# A minibinder on the helical face of Prp

The binder covers a mostly helical surface of the ribosomal processing cysteine protease Prp from Natranaerobius, where nonpolar side chains lie among polar groups and neighboring loops. All structures and binding effects described here come from computation, and none from measurement.

Target sequence: MIQVEVYRKKGKICGFKVEGHADYAREGEDIVCAAISALSLTGVFASEKLCNLSKQITQPEEGLLSLEMPTGLDEQQQQTYEIILETVIIGIYETAKNYPDYINIEDEGGEYSWN

Starting binder, 94 residues: SKIKKILKERLKEIKKFIDKNFPSPENLAAAKVFLGAGFTNAFADLPKDGVSEKEIKAFSGGSMKSFLVNTNKKIIDAKTIDEAIDVVEKAIDS

A model of the two together, with the target as the first chain:
Amino acid sequence: MIQVEVYRKKGKICGFKVEGHADYAREGEDIVCAAISALSLTGVFASEKLCNLSKQITQPEEGLLSLEMPTGLDEQQQQTYEIILETVIIGIYETAKNYPDYINIEDEGGEYSWN
Amino acid sequence: SKIKKILKERLKEIKKFIDKNFPSPENLAAAKVFLGAGFTNAFADLPKDGVSEKEIKAFSGGSMKSFLVNTNKKIIDAKTIDEAIDVVEKAIDS
């Protein structure tokens, strides 16, 4: 099962952590793992490119990824980072709706959807 | 193919949402991330539309993860939303 933790400060998203394996299908044929990996890495690419940040991954081990808003961002960088994180988390929630037996999300801030 | 048809229809829905919710250049970051996430969700939903994981893997050129990650990276690198949409259209037609 994939475990997702969403981090918030004062209701605003400030990061997330993804770990584990879906075990939906064989390695290389697991579309649930592929989707969650792609969503998580999109958050990394977007934060680096669109917030002009040089490094975003902490603890990039196999089956583990975390992305946390760094300190020292200006107001515009912070707003862009928050939008990136919210949008990625919405995508993770949408995948979890379709594969509820394979993804667990821990989030105090509630659920999201594209609707 | 069936996969191309399904993904192109989902892309139309994603474009409508982007046009409504991210209409200006200042929304470009959100629009690109939403496009990438929406395409990834559409791809992940293919088994629910009766497409086997093996067919999906073959469509992706052998690696579902690499296909999605590379497509999303190209989306993020795009300088306009129209360029990003073209990335997705080309990925569907590859």

Each mutant is compared with the baseline, the best design up to that point. Substitutions are always in the binder, and the residues they contact belong to the target.

## Ile76→Leu

Does Ile76→Leu compromise predicted binding? Yes, it does. From helix 4, isoleucine rests against target Thr42, Phe45, Ala46, Lys49 and Leu50, while leucine keeps only Phe45 and Ala46. The two are equally large, so the position of the branch probably matters. Ile76 stays.

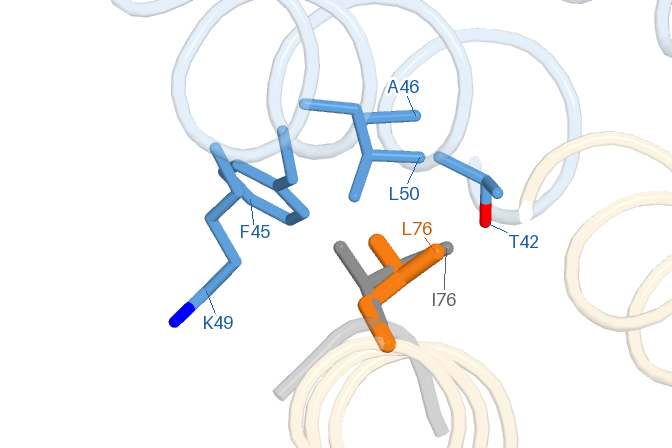
Ile76→Leu near Thr42, Phe45, Ala46, Lys49 and Leu50, with the old side chain gray, the new one orange and target residues blue. These views use one predicted model apiece and draw its polar contacts as dashes; the description keeps to bonds found in a majority of the models.

## Ile56→Leu/Lys65→Ser/Leu68→His

Would swapping the baseline for this mutant improve predicted binding? No, it is a large setback, with no reliable bound structure. In the baseline, Ile56 meets target Ile31, Lys65 meets Ala34 and Ser37, and Leu68 covers Ala34 and Ala38. Polar histidine may suit those alanines poorly, but no substitution can be blamed individually.

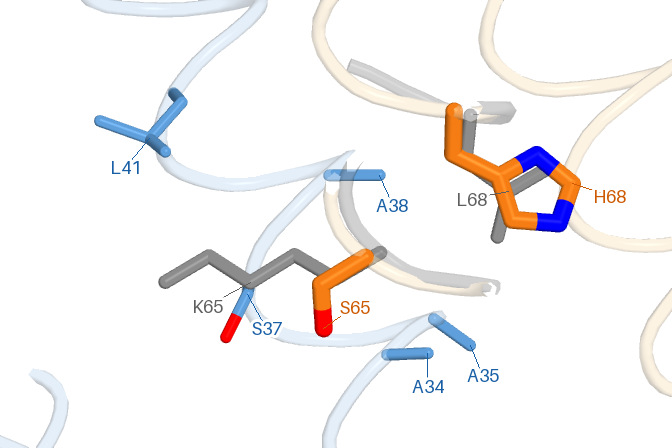
Lys65→Ser and Leu68→His beside target Ala34, Ser37 and Ala38.

## Pro47→Arg

Is modelled binding tighter or looser after Pro47→Arg? Looser. Arginine keeps proline's contact with target Ile31 and hydrogen bonds to Tyr24, while binder Glu53 loses its own bond to that tyrosine. The new bond is thus only an exchange, and proline's rigidity in helix 2 may be missed.

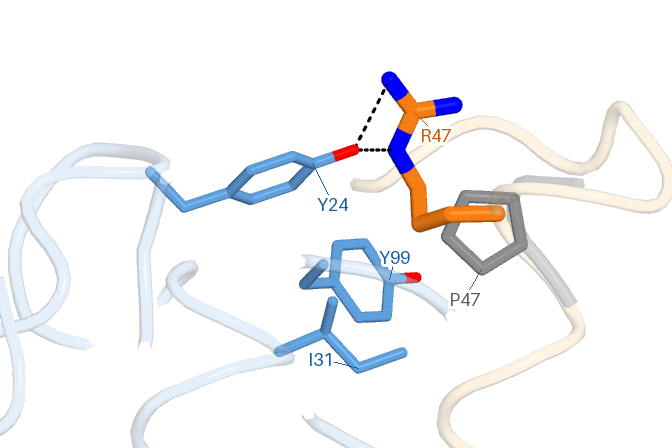
Pro47→Arg beside target Tyr24, Ile31 and Tyr99.

## Ala44→Trp/Ile56→Met/Lys65→Val

Is this mutant expected to bind at least as well as the baseline? No, it falls far short, and its placement is uncertain. The backbone of Ala44 hydrogen bonds to target Tyr99, an approach that tryptophan could obstruct. The residues facing Ile31, Ala34 and Ser37 also change, so the cause is unresolved.

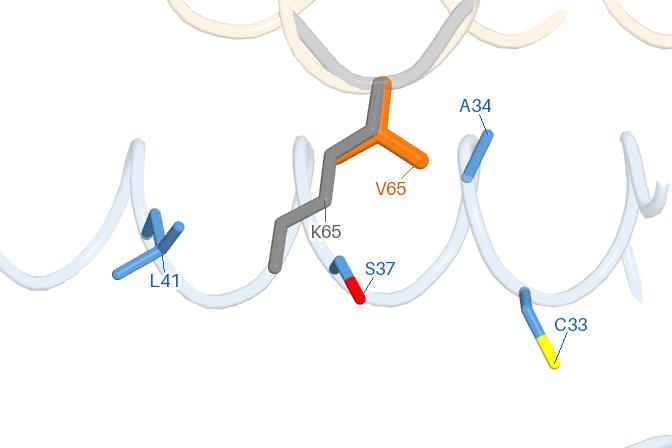
Lys65→Val, overlaid on the baseline's pose, near target Ala34, Ser37 and Leu41.

## Thr40→Phe

Is predicted binding lower or higher after Thr40→Phe? Much lower, and no dependable docked arrangement emerges. Threonine in helix 2 lies against target Ala35 and Leu39, in a space probably too tight for an aromatic ring.

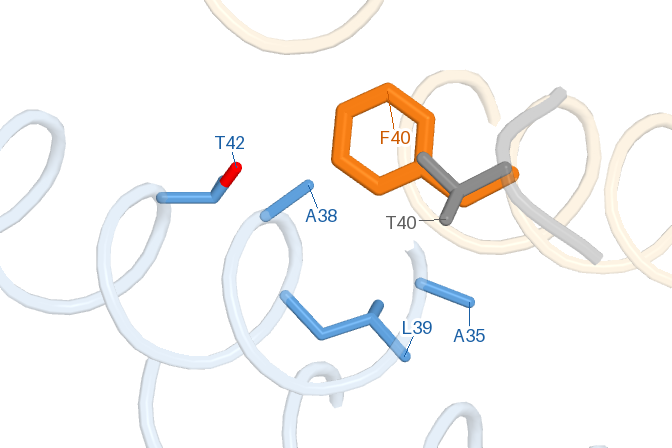
Thr40→Phe beside target Ala35, Ala38, Leu39 and Thr42.

## Ala30→Gly

Does Ala30→Gly harm modelled binding? No, it strengthens it, and this mutant becomes the baseline. Both residues only graze target Ile83 from helix 2, so the contacts leave the gain unexplained.

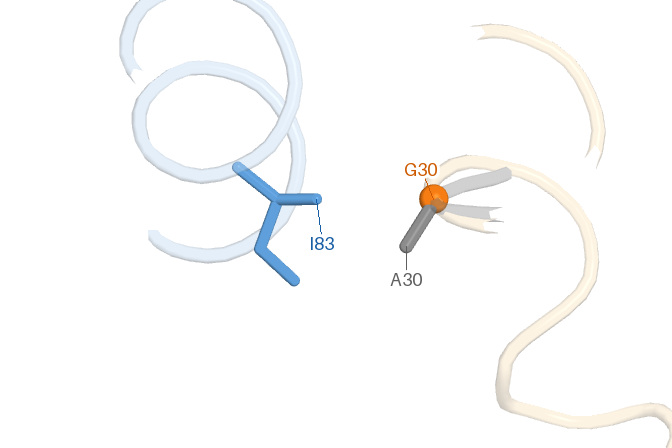
Ala30→Gly near target Ile83.

## Asn41→Leu

Would adopting Asn41→Leu improve predicted binding? No, it is a setback. Asparagine in helix 2 hydrogen bonds to target Thr95 and the backbone of Gly91. Leucine rests against both, and against Glu94, but its side chain cannot form those bonds, and the added packing apparently fails to compensate.

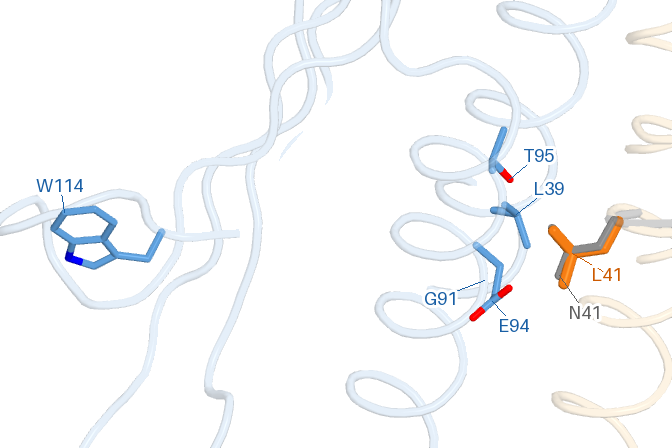
Asn41→Leu beside target Gly91, Glu94 and Thr95.

## Ala29→Met/Thr40→Val/Ser60→Ala

Should we expect tighter or looser binding from this mutant? Tighter, and all of its substitutions enter the baseline. Ala29 in helix 2 touches target Leu50, whereas the longer methionine reaches Ala46, Lys49, Thr80 and Ile84. Valine replaces the hydroxyl of Thr40 with a methyl, keeping Ala35 and Leu39 and adding Ala38. Position 60 makes no lasting contact either way. Better nonpolar filling is a plausible reason, though no substitution is tested alone.

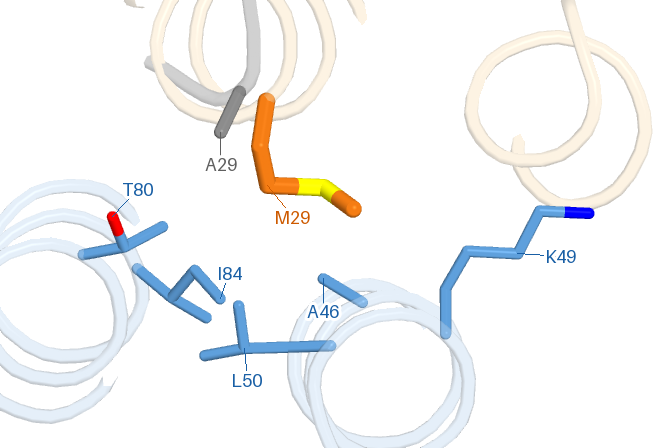
Ala29→Met among target Ala46, Lys49, Leu50, Thr80 and Ile84.

## Lys73→Asp

Does Lys73→Asp reach the baseline's predicted binding? Yes, it matches it. Aspartate in helix 4 still touches target Phe45 and adds a salt bridge to Lys55, perhaps worth little where water competes for the charges. A tie leaves the baseline unchanged.

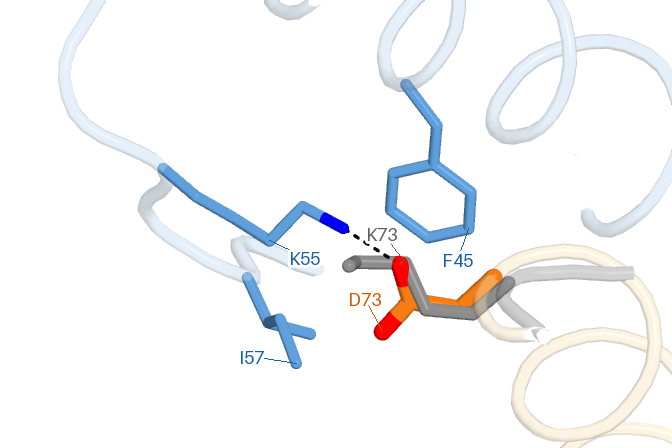
Lys73→Asp near target Phe45 and Lys55.

## Glu53→Arg

Does computed binding fall or rise with Glu53→Arg? Neither; it is essentially the same. In this baseline, the helix 3 glutamate only brushes target Tyr24, Ala25 and Glu29. Arginine settles against Tyr24 and Ala25, but neither the closer contact nor the reversed charge seems to matter.

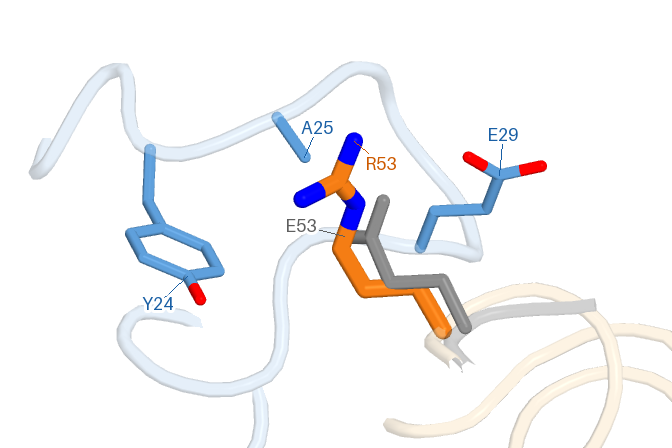
Glu53→Arg beside target Tyr24, Ala25 and Glu29.

## Ala44→Ser/Met64→His/Lys65→Trp

Do these substitutions compromise predicted binding? No, it is intact, with no gain to carry forward. Small serine preserves the backbone bond to target Tyr99, and histidine keeps methionine's contacts with Glu29 and Ile31. Tryptophan retains Ala34, reaches Leu41 and hydrogen bonds to Ser37, while binder Ile56 slips off Ile31. Gains and losses may cancel.

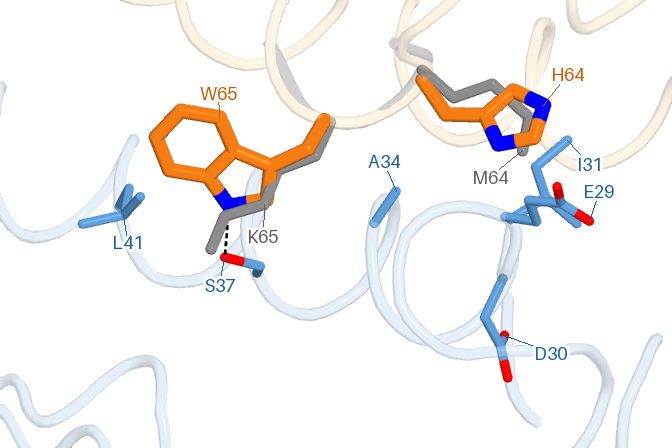
Met64→His and Lys65→Trp near target Glu29, Ile31, Ala34, Ser37 and Leu41.

## Leu68→Gly

Would trading the baseline for Leu68→Gly improve modelled binding? No, it is a severe setback. Leucine covers target Ala34 and Ala38, while glycine scarcely reaches Ala38. These small target residues probably need the binder to supply nonpolar bulk, and glycine may also destabilize helix 4.

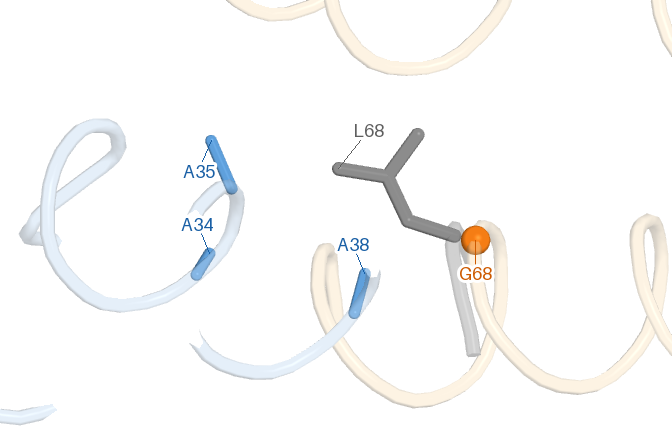
Leu68→Gly opposite target Ala34, Ala35 and Ala38.

## Asn41→Ile/Ala44→Leu/Lys73→Ala

Is this mutant predicted to bind more tightly or more loosely? Far more loosely, with no trustworthy placement on the target. Isoleucine cannot make asparagine's bonds to target Gly91 and Thr95, leucine may crowd the approach to Tyr99, and alanine shortens the side chain facing Phe45. Their separate effects are unknown.

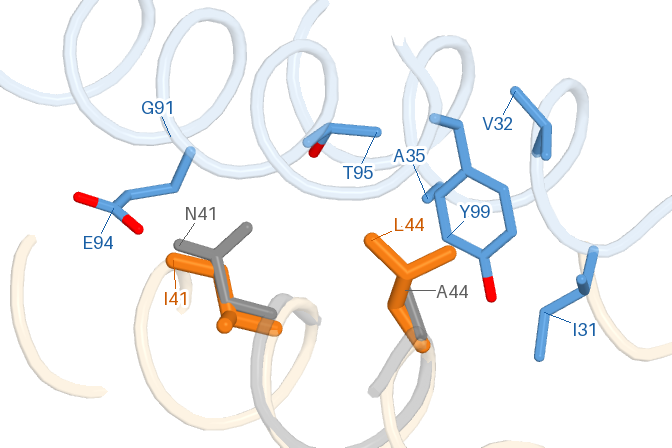
Asn41→Ile and Ala44→Leu near target Ile31, Gly91, Thr95 and Tyr99.

## Lys57→Met/Lys73→Glu/Asp77→Lys

Does this mutant clear the bar set by the baseline's predicted binding? Yes, it draws level, though it is not kept. Met57 in helix 3 still touches target Glu29 but loses the salt bridge, and Glu73 stays against Phe45. Lys77 gives up aspartate's bridge to Lys49 and hardly touches it. These charge pairs appear dispensable.

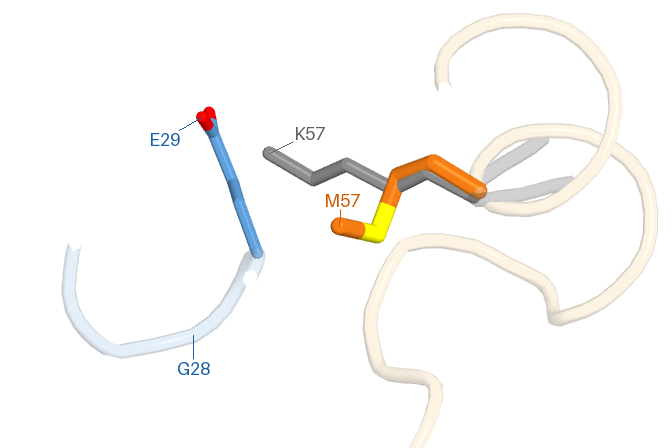
Lys57→Met beside target Gly28 and Glu29.

## Lys65→Glu

Is expected binding lower or higher after Lys65→Glu? It is about the same, so lysine stays. Glutamate keeps the helix 4 contacts with target Ala34 and Ser37 and adds a hydrogen bond to Ser37. The sign of the charge seems unimportant beside these neutral residues.

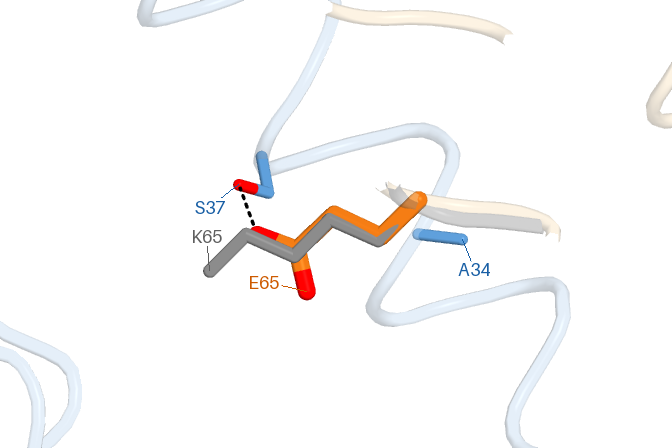
Lys65→Glu beside target Ala34 and Ser37.

## Asp77→Trp

Does Asp77→Trp weaken modelled binding? No, it holds steady, and the baseline stands. The salt bridge from helix 4 to target Lys49 gives way to a ring lying against Phe45 and Lys49. Elsewhere, binder Phe17 gains Trp114 and binder Leu68 loses Ala34, so the exchanges may roughly balance.

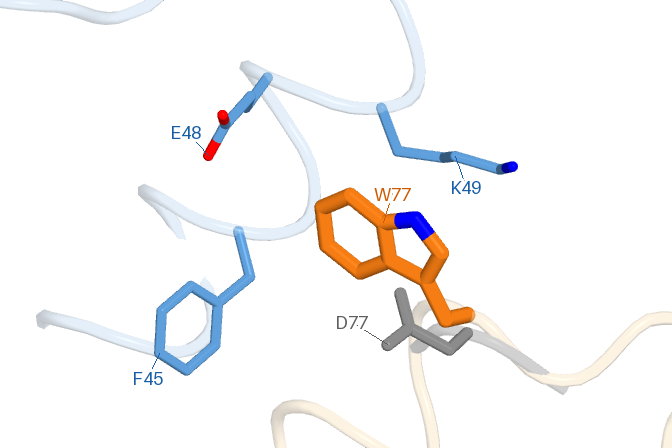
Asp77→Trp near target Phe45, Glu48 and Lys49.

## Lys65→Val

Would switching to Lys65→Val improve predicted binding? No, it is a step back. Valine still touches target Ala34 and Ser37, but binder Met29 leaves Ala46, Lys49 and Ile84 for Leu50. Unlike lysine, glutamate and tryptophan, valine branches next to the backbone, which may unsettle helix 4 and shift the fit.

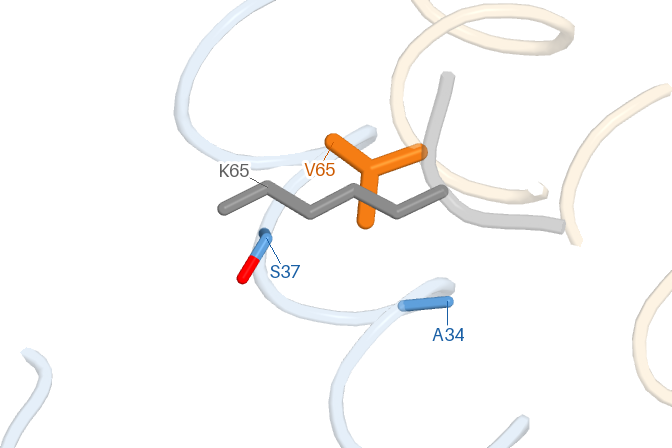
Lys65→Val beside target Ala34 and Ser37.

## Arg10→Lys/Gly38→Ser/Glu53→Gln

Is computed binding tighter or looser with these substitutions? Neither, really, and none is kept. Position 10 in helix 1 and position 38 in helix 2 have no persistent target contact before or after. Glutamine rests on target Ile31 where glutamate skims Tyr24, Ala25 and Glu29, with no evident benefit.

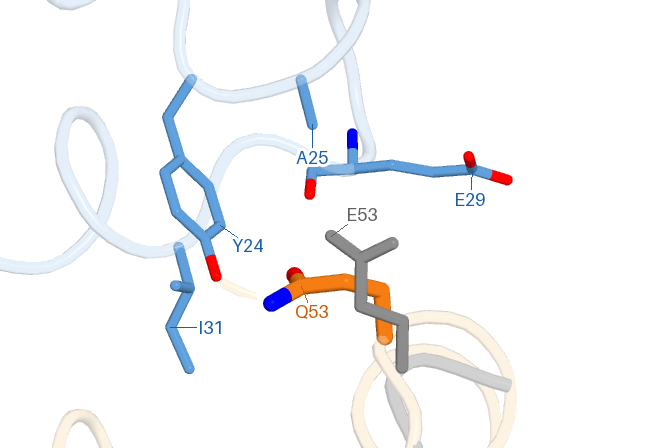
Glu53→Gln near target Tyr24, Ala25, Glu29 and Ile31.

## Glu53→Gln/Lys57→Ala/Val69→Ile

Is this mutant at least the baseline's equal in predicted binding? Yes, it matches it without replacing it. Gln53 meets target Tyr24 and Ile31, and Ala57 touches Glu29 without lysine's salt bridge. Isoleucine in helix 4 covers Ala38, Leu41 and Phe45 just as valine does, suggesting room for slightly more bulk.

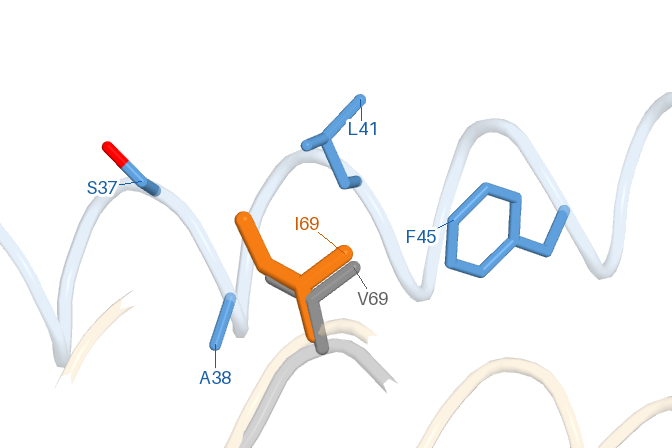
Val69→Ile beside target Ala38, Leu41 and Phe45.

## The resulting design

The best design carries Ala29→Met/Ala30→Gly/Thr40→Val/Ser60→Ala. It is predicted to bind far better than the starting binder, with a confidently modelled interface.

Final binder: SKIKKILKERLKEIKKFIDKNFPSPENLMGAKVFLGAGFVNAFADLPKDGVSEKEIKAFAGGSMKSFLVNTNKKIIDAKTIDEAIDVVEKAIDS

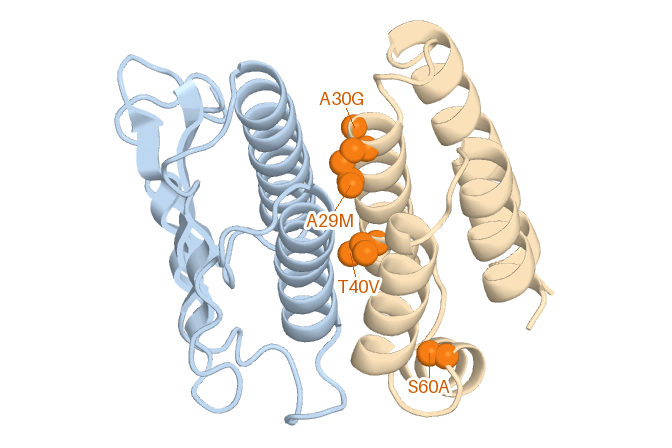
The whole final complex, with the target pale blue, the binder pale orange and side chains that differ from the start as orange spheres.

## What this target wants from a binder

The predictions favor nonpolar side chains shaped to fit the target's helices. Binder Leu68 covers target Ala34 and Ala38, Val69 meets Leu41 and Phe45, and Ile76 spans Thr42 to Lys49 better than leucine does. Compact Val40 against Ala35, Ala38 and Leu39 and long Met29 reaching Thr80 and Ile84 are favored as part of a combined change. Glycine is preferred to alanine at binder position 30, for unclear reasons.

The models also favor keeping binder Asn41 for its hydrogen bonds to target Gly91 and Thr95, and Pro47 against Ile31. A small residue looks safest at binder position 44, beside target Tyr99, although bulky ones are tried only in combinations.

The substitutions to avoid on these predictions are phenylalanine at binder position 40, leucine at 41 or 76, arginine at 47, valine at 65 and glycine at 68. Binder positions 53, 57, 73 and 77 accept varied chemistry, and making or breaking salt bridges there brings little predicted change.